Nanobody substitutions against chloramphenicol acetyltransferase

A tryptophan, the second of an adjacent pair in a helix, marked the site where this nanobody was modelled on bacterial chloramphenicol acetyltransferase. No experiment was involved, and all structures and binding effects here were computed.

Target sequence: MIPGVTVGDGAIIGARSVVAKDVPPYTVVAGNPARPVKKRFDDNITKTLLEICWWDWPLEKIESNIEAIMGADIKALKQTHDEDDGGTTAHRSSC

Starting nanobody: QVQLVESGGGLVQAGGSLRLSCAASGFEDDDYIEAWYRQAPGKEREWVAAILVGYGGPKYADSVKGRFTISRDNAKNTVYLQMNSLKPEDTAVYYCYVLDSGSYWGQGTQVTVSA

Predicted starting complex, target first:
Amino acid sequence: MIPGVTVGDGAIIGARSVVAKDVPPYTVVAGNPARPVKKRFDDNITKTLLEICWWDWPLEKIESNIEAIMGADIKALKQTHDEDDGGTTAHRSSC
Amino acid sequence: QVQLVESGGGLVQAGGSLRLSCAASGFEDDDYIEAWYRQAPGKEREWVAAILVGYGGPKYADSVKGRFTISRDNAKNTVYLQMNSLKPEDTAVYYCYVLDSGSYWGQGTQVTVSA
Repeated sequence: MIPGVTVGDGAIIGARSVVAKDVPPYTVVAGNPARPVKKRFDDNITKTLLEICWWDWPLEKIESNIEAIMGADIKALKQTHDEDDGGTTAHRSSC
Repeated sequence: QVQLVESGGGLVQAGGSLRLSCAASGFEDDDYIEAWYRQAPGKEREWVAAILVGYGGPKYADSVKGRFTISRDNAKNTVYLQMNSLKPEDTAVYYCYVLDSGSYWGQGTQVTVSA
């Protein structure tokens, strides 16, 4: 990987790939040089996951929500996110 | 099918170190989590350290930050827990955990830290 390159959260880098440019979140890249192959989820799901940032949650919260995380159940994840943070922030933030 | 084989537990004096290993097979290359949990006698199981594959660096429980290091050797498909500066309160059965298409647990390895 070239120094200064950013790999977005949830990105997948294919085996034996050479990453020479930033990789967008939730994007599968492969090859030499690596190129986008596909997006993991549609844009609405990806946008919501990046607003929730479940990977920044305390470990216990991640554990309690693991099935929703693995299934990209954004309805469930958003409800859990809003319940924990809704009293202080009603606004989305990027990771 | 995921299979987990743990090793490295034992008896150690306070201030000492141990390295736990969890050899895994049958992993798929999609999303997964690799973690260590522990359970002390009479207490609930707790998450100690985790690798969230594809989501930045490792995570640690506050009680072990700076003392424990989780790492992975991709060539051996093995997850390690390096435990330094061990304390009697670290005494527990340590479990390897992998989340792939399902949840998989190792059988546990006993770590005992004597004063």

Numbering runs sequentially along each chain, without an antibody scheme. At the start, the binder's Leu52 and Tyr55 lay against that tryptophan, target Trp55. Binder Trp47 and Ala50 touched target Leu59, binder Tyr37 hydrogen-bonded to target Glu63, and binder Leu99 met target Ile66 and Met70. Each step made substitutions in the template, the best design up to that point, and was compared with it.

Step 1. Threonine in place of Leu52, in CDR2, came out behind in the prediction. The leucine had rested against target Trp55, whereas the variant could not be placed reliably. A shorter, more polar side chain probably covered the indole ring less well.

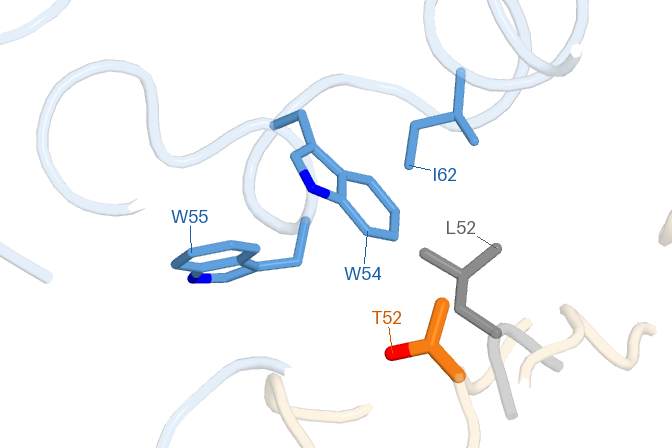
Threonine in place of Leu52 near target Trp54, Trp55 and Ile62, with the old side chain gray, the new one orange and target residues blue. These views use one predicted model apiece and draw its polar contacts as dashes; the text goes by what most predictions agree on, which may be fewer bonds.

Step 2. Leucine in place of Gly57, also in CDR2, was predicted to weaken binding. The glycine had made no consistent contact with the target, and the variant's position was uncertain, so contacts offered no explanation. The loop may have needed glycine's backbone freedom.

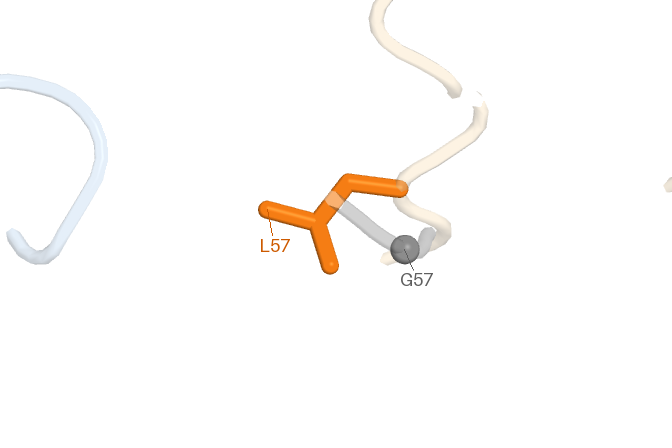
Leucine in place of Gly57, overlaid on the earlier pose, with no target residue near enough to show.

Step 3. With tyrosine in place of Ala50, in CDR2, computed binding went up. Both residues touched target Leu59, but an aromatic ring plausibly buried more of it than a methyl group could. Binder Ile33 also reached Leu59 and binder Tyr97 gained a hydrogen bond to target Glu63, while binder Lys59 lost its bond to the backbone of target Trp57. Tyr50 entered the template.

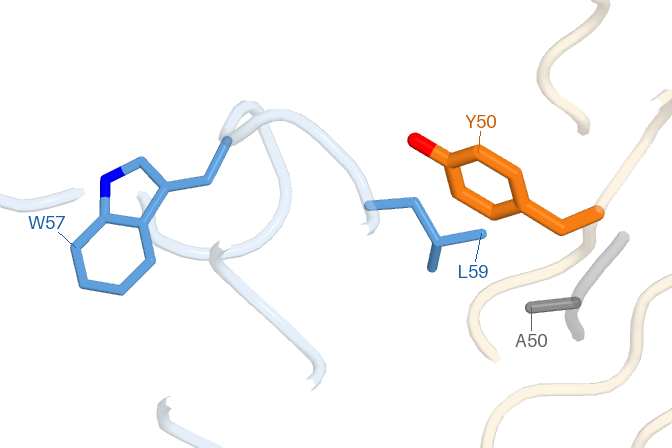
Tyrosine in place of Ala50, with target Trp57 and Leu59.

Step 4. Valine in place of Tyr97, in CDR3, lowered computed binding. The tyrosine had lain against target Glu63 and hydrogen-bonded to it, and the variant found no dependable pose. Valine is short and has no side-chain donor, which likely made it a poor partner for a carboxylate.

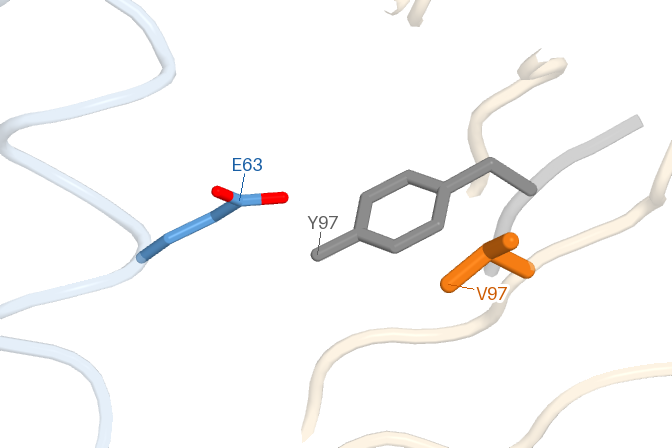
Valine in place of Tyr97, with target Glu63.

Step 5. Serine in place of Asp100, in CDR3, was predicted to strengthen binding. The aspartate had only grazed target Ile66 and Met70, and the serine made no lasting contact. The gain may have come from removing a negative charge beside a nonpolar patch on an acidic helix. Ser100 was carried forward.

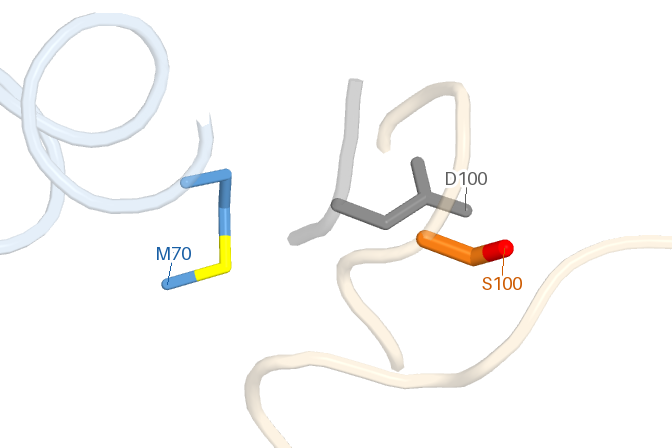
Serine in place of Asp100, with target Met70.

Step 6. Alanine in place of Tyr50 and arginine in place of Gly54, both in CDR2, came out far behind in the prediction. In the template, the tyrosine covered target Leu59 and the glycine made a backbone-to-backbone hydrogen bond with target Gly10. The variant had no trustworthy pose, and this step could not divide the loss between its substitutions.

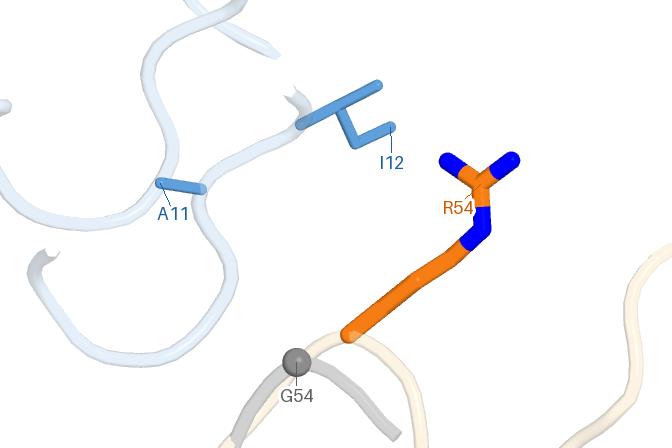
Arginine in place of Gly54, overlaid on the earlier pose, with target Ala11 and Ile12.

Step 7. Computed binding went down sharply with glutamate in place of Leu52. The leucine had been touching target Trp55 and Ile62, and the variant could not be positioned with confidence. Burying a carboxylate among such groups is costly. Together with step 1, this suggested a need for a nonpolar side chain here.

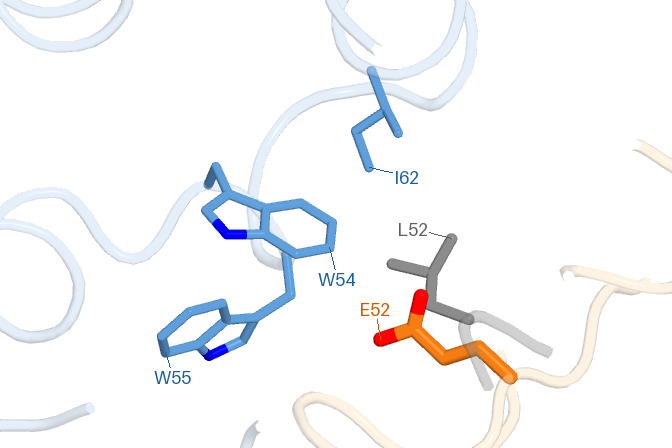
Glutamate in place of Leu52, overlaid on the earlier pose, with target Trp54, Trp55 and Ile62.

Step 8. Serine in place of Asp29, in CDR1, together with alanine in place of Tyr50, was predicted to weaken binding greatly. Neither residue at position 29 engaged the target consistently. Ala50 still touched target Leu59, but binder Leu52 lost contact with target Ile62. Given step 3, the missing ring was a likely contributor, although a share for the serine could not be excluded.

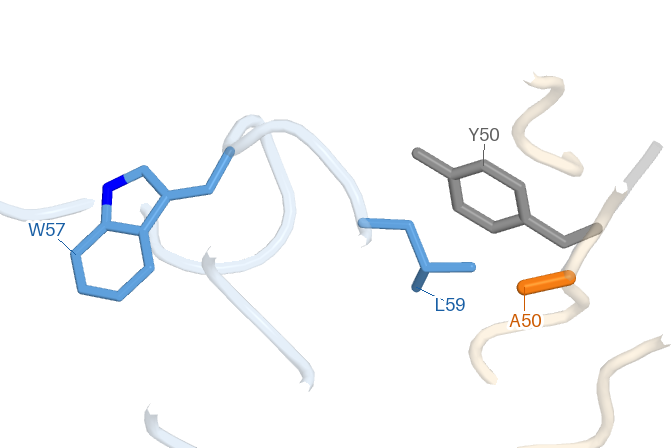
Alanine in place of Tyr50, with target Trp57 and Leu59.

Step 9. Phenylalanine in place of Tyr32, in CDR1, and methionine in place of Tyr55, in CDR2, came out behind in the prediction. Position 32 traded target Met70 for Trp54, Ile66 and Ile69. Binder Met55 kept the tyrosine's contacts with target Asp9, Gly10, Trp54 and Trp55, but left Tyr26 and lost the hydrogen bonds to Tyr26 and Arg40. Those losses may have outweighed the new nonpolar contacts, though neither substitution was tried alone.

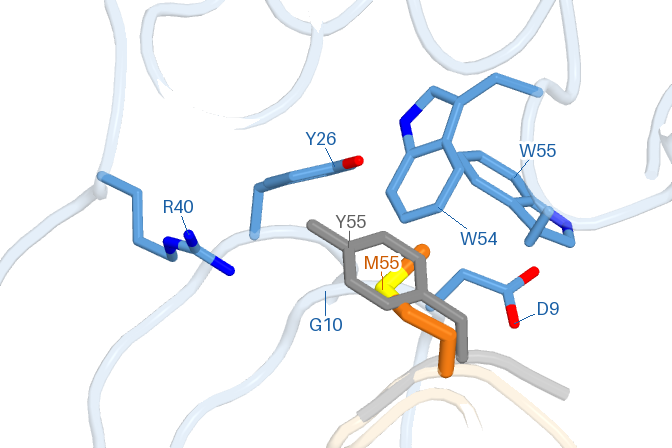
Methionine in place of Tyr55, with target Asp9, Gly10, Tyr26, Arg40, Trp54 and Trp55.

Step 10. Arginine in place of Gly54, this time alone, sent computed binding far down. The template's backbone bond to target Gly10 gave way to an uncertain pose. A long, charged side chain may have fitted poorly where the two backbones met, and it could by itself have accounted for a large loss in step 6.

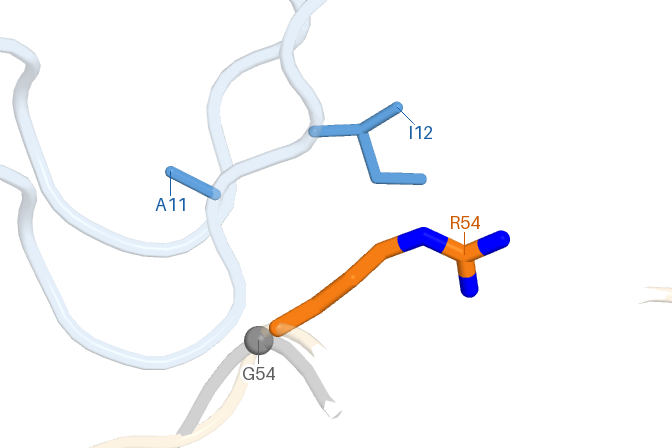
Arginine in place of Gly54, with target Ala11 and Ile12.

Step 11. Asparagine in place of Gly54 and arginine in place of Tyr97 came out ahead in the prediction. Binder Asn54 preserved the backbone bond to target Gly10 and added packing there, so glycine was not essential. Arg97 replaced the hydrogen bond to target Glu63 with a salt bridge. Either could have offset the contacts lost between binder Leu52 and target Ile62, binder Gly56 and target Asp9, and binder Lys59 and the backbone of target Trp55. Both substitutions joined the template.

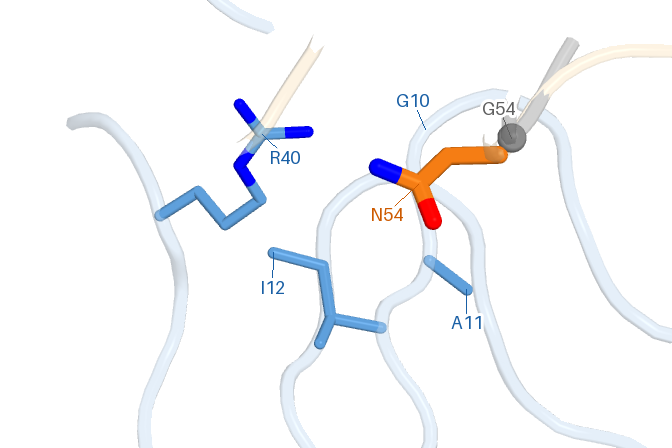
Asparagine in place of Gly54, with target Gly10, Ala11, Ile12 and Arg40.

Step 12. Asparagine in place of Asp31, in CDR1, with alanine in place of Tyr50, was predicted to weaken binding by a wide margin. Asp31 had formed a salt bridge with target Arg40 and touched Met70, and the neutral amide held neither. Ala50 scarcely reached target Leu59, and binder Leu99 left target Glu63. New contacts from binder Asn54 to target Ala11, and from binder Lys59 to the backbone of target Trp55 and Trp57, evidently did not compensate.

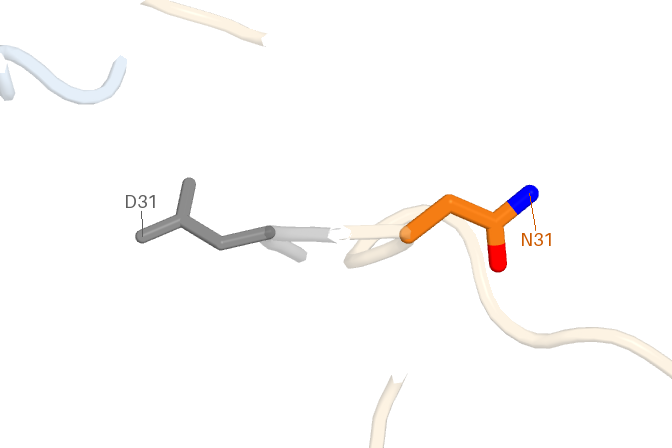
Asparagine in place of Asp31, with the old binder overlaid on the new pose and no target residue near enough to show.

Step 13. Isoleucine in place of Leu52 and leucine in place of Ser100 raised computed binding. Like its predecessor, Ile52 lay against target Trp54 and Trp55, while position 100 still only brushed target Ile66 and Met70. The contacts did not reveal the source of the gain, though a closer nonpolar fit was possible. Both were kept in the template.

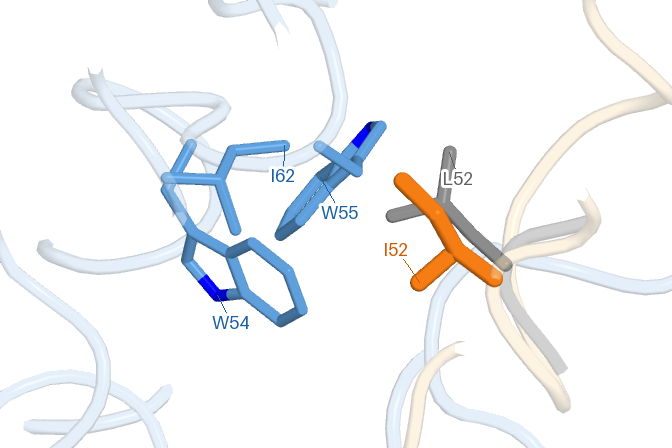
Isoleucine in place of Leu52, with target Trp54, Trp55 and Ile62.

Step 14. Asparagine in place of Asp31 and alanine in place of Tyr50, now on the updated template, came out far behind in the prediction. Asn31 hydrogen-bonded to target Arg40 but lacked the salt bridge and the Met70 contact. Ala50 touched target Leu59, binder Lys59 gained a bond to the backbone of target Trp57, and binder Asn54 lost its packing against target Gly10. Keeping the same partners with less charge and less bulk was apparently not enough.

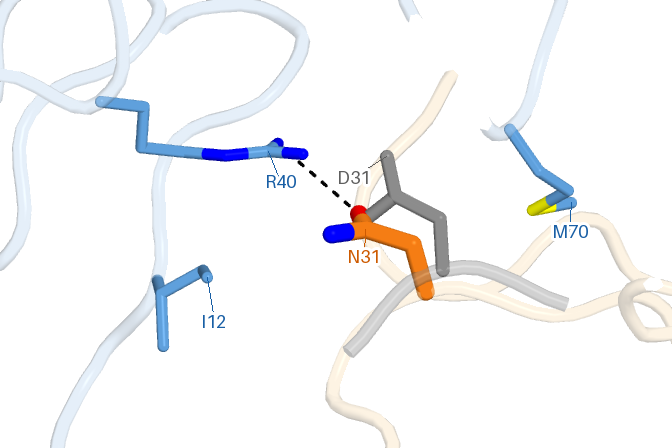
Asparagine in place of Asp31, with target Ile12, Arg40 and Met70.

Step 15. Asparagine in place of Leu100 left computed binding about level. Both side chains only skimmed target Ile66 and Met70. This tolerance hinted that step 13 owed more to Ile52, although that substitution was never isolated. The template retained Leu100.

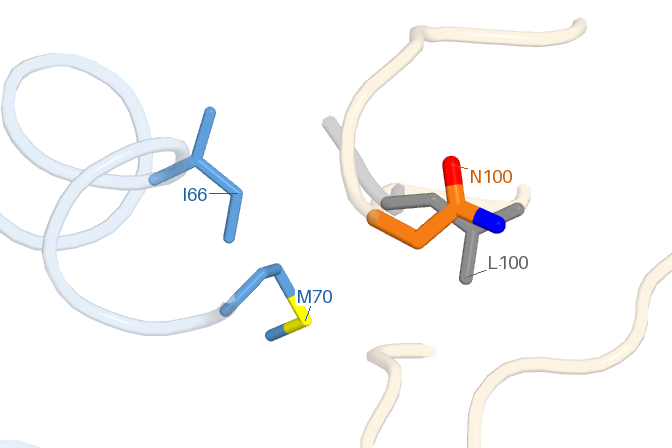
Asparagine in place of Leu100, with target Ile66 and Met70.

Step 16. With leucine in place of Asp31 and tryptophan in place of Tyr55, computed binding went down steeply. Leu31 gave up the salt bridge to target Arg40 and only grazed Ile69 and Met70. The new tryptophan lay against target Tyr26, Arg40, Trp54 and Trp55, but lost Asp9, Gly10 and the hydrogen bond to Tyr26. Binder Asn54 also parted from target Gly10, suggesting that the larger ring had displaced the loop. Binder Asp29, Ile33 and Lys59 gained contacts with target Met70, Ile62 and Asp56 respectively, the last a salt bridge, without rescuing the pair.

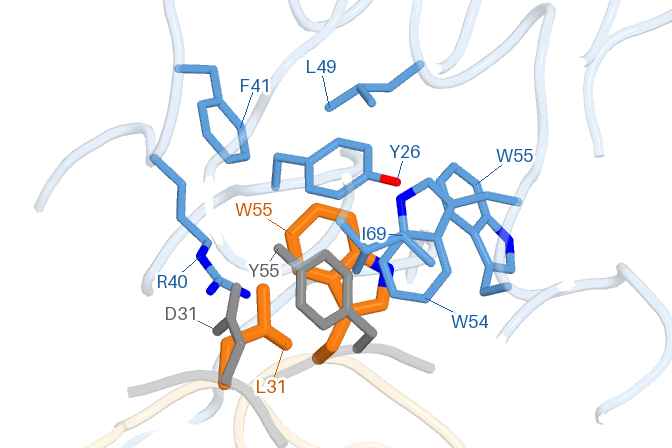
Tryptophan in place of Tyr55 and leucine in place of Asp31, with the old binder overlaid on the new pose and target residues including Tyr26, Arg40, Trp54, Trp55 and Ile69.

Step 17. Arginine in place of Asp30, in CDR1, made little difference to predicted binding. The aspartate had rested on target Ile12, which the arginine hardly reached. Charge seemed to matter little here, and Asp30 stayed in the template.

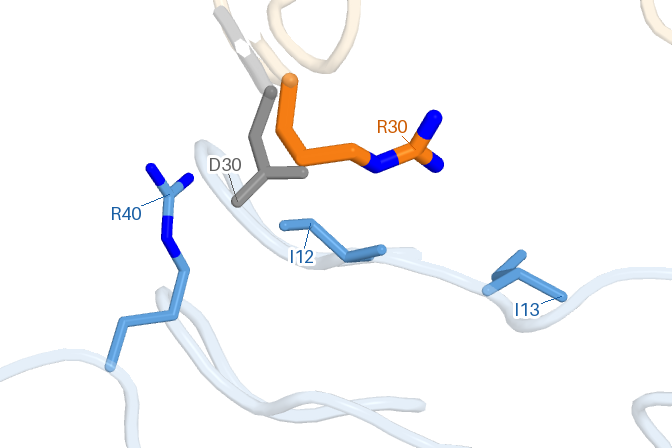
Arginine in place of Asp30, with target Ile12, Ile13 and Arg40.

Step 18. Tyrosine in place of Gly56, in CDR2, was predicted to weaken binding. A slight contact with target Asp9 became a hydrogen bond from the binder's backbone, but binder Asn54 stopped packing against target Gly10. The bulky residue may have strained the loop more than the new bond repaid.

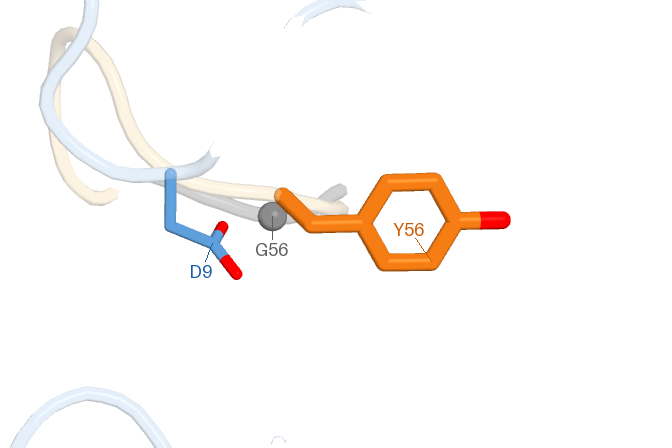
Tyrosine in place of Gly56, with target Asp9.

The best design overall was the template from step 13, which differed from the start by Tyr50, Ile52, Asn54, Arg97 and Leu100. It came out far ahead of the starting nanobody in the prediction, with a confidently modelled interface.

Final nanobody: QVQLVESGGGLVQAGGSLRLSCAASGFEDDDYIEAWYRQAPGKEREWVAYIIVNYGGPKYADSVKGRFTISRDNAKNTVYLQMNSLKPEDTAVYYCRVLLSGSYWGQGTQVTVSA

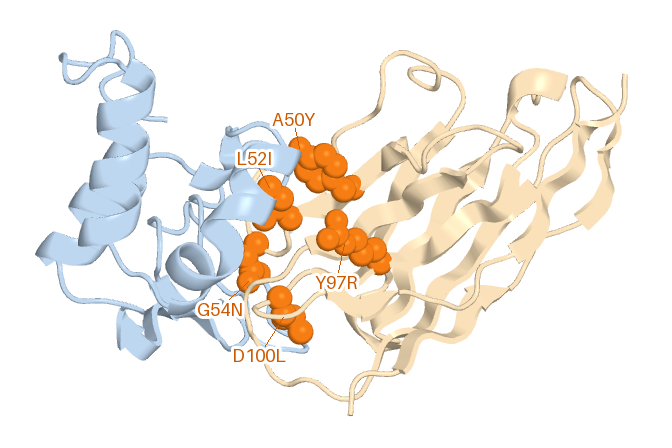
The whole final complex, with the target pale blue, the binder pale orange and side chains that differ from the start as orange spheres.

Against this target, the predictions favored nonpolar cover for the helical surface. That meant an aromatic ring at binder position 50, joining Ile33 and Trp47 on target Leu59, and isoleucine or leucine at position 52 against target Trp54 and Trp55. Binder Tyr55 bridged those tryptophans and the target's loops while hydrogen-bonding to Tyr26, and binder Leu99 lay on target Glu63 and Ile66.

The favored polar pattern was a backbone bond from a compact residue at binder position 54 to target Gly10, binder Asp31 opposite target Arg40, and donors for target Glu63 from binder Tyr37 and Arg97. Support for Asp31, Asn54, Tyr55 and Arg97 came only from paired substitutions. Binder position 30 accepted either charge, and position 100 tolerated varied neutral residues.

The predictions argued against alanine at binder position 50, threonine or glutamate at 52, arginine at 54, bulky replacements for the glycines at 56 and 57, valine at 97 and aspartate at 100.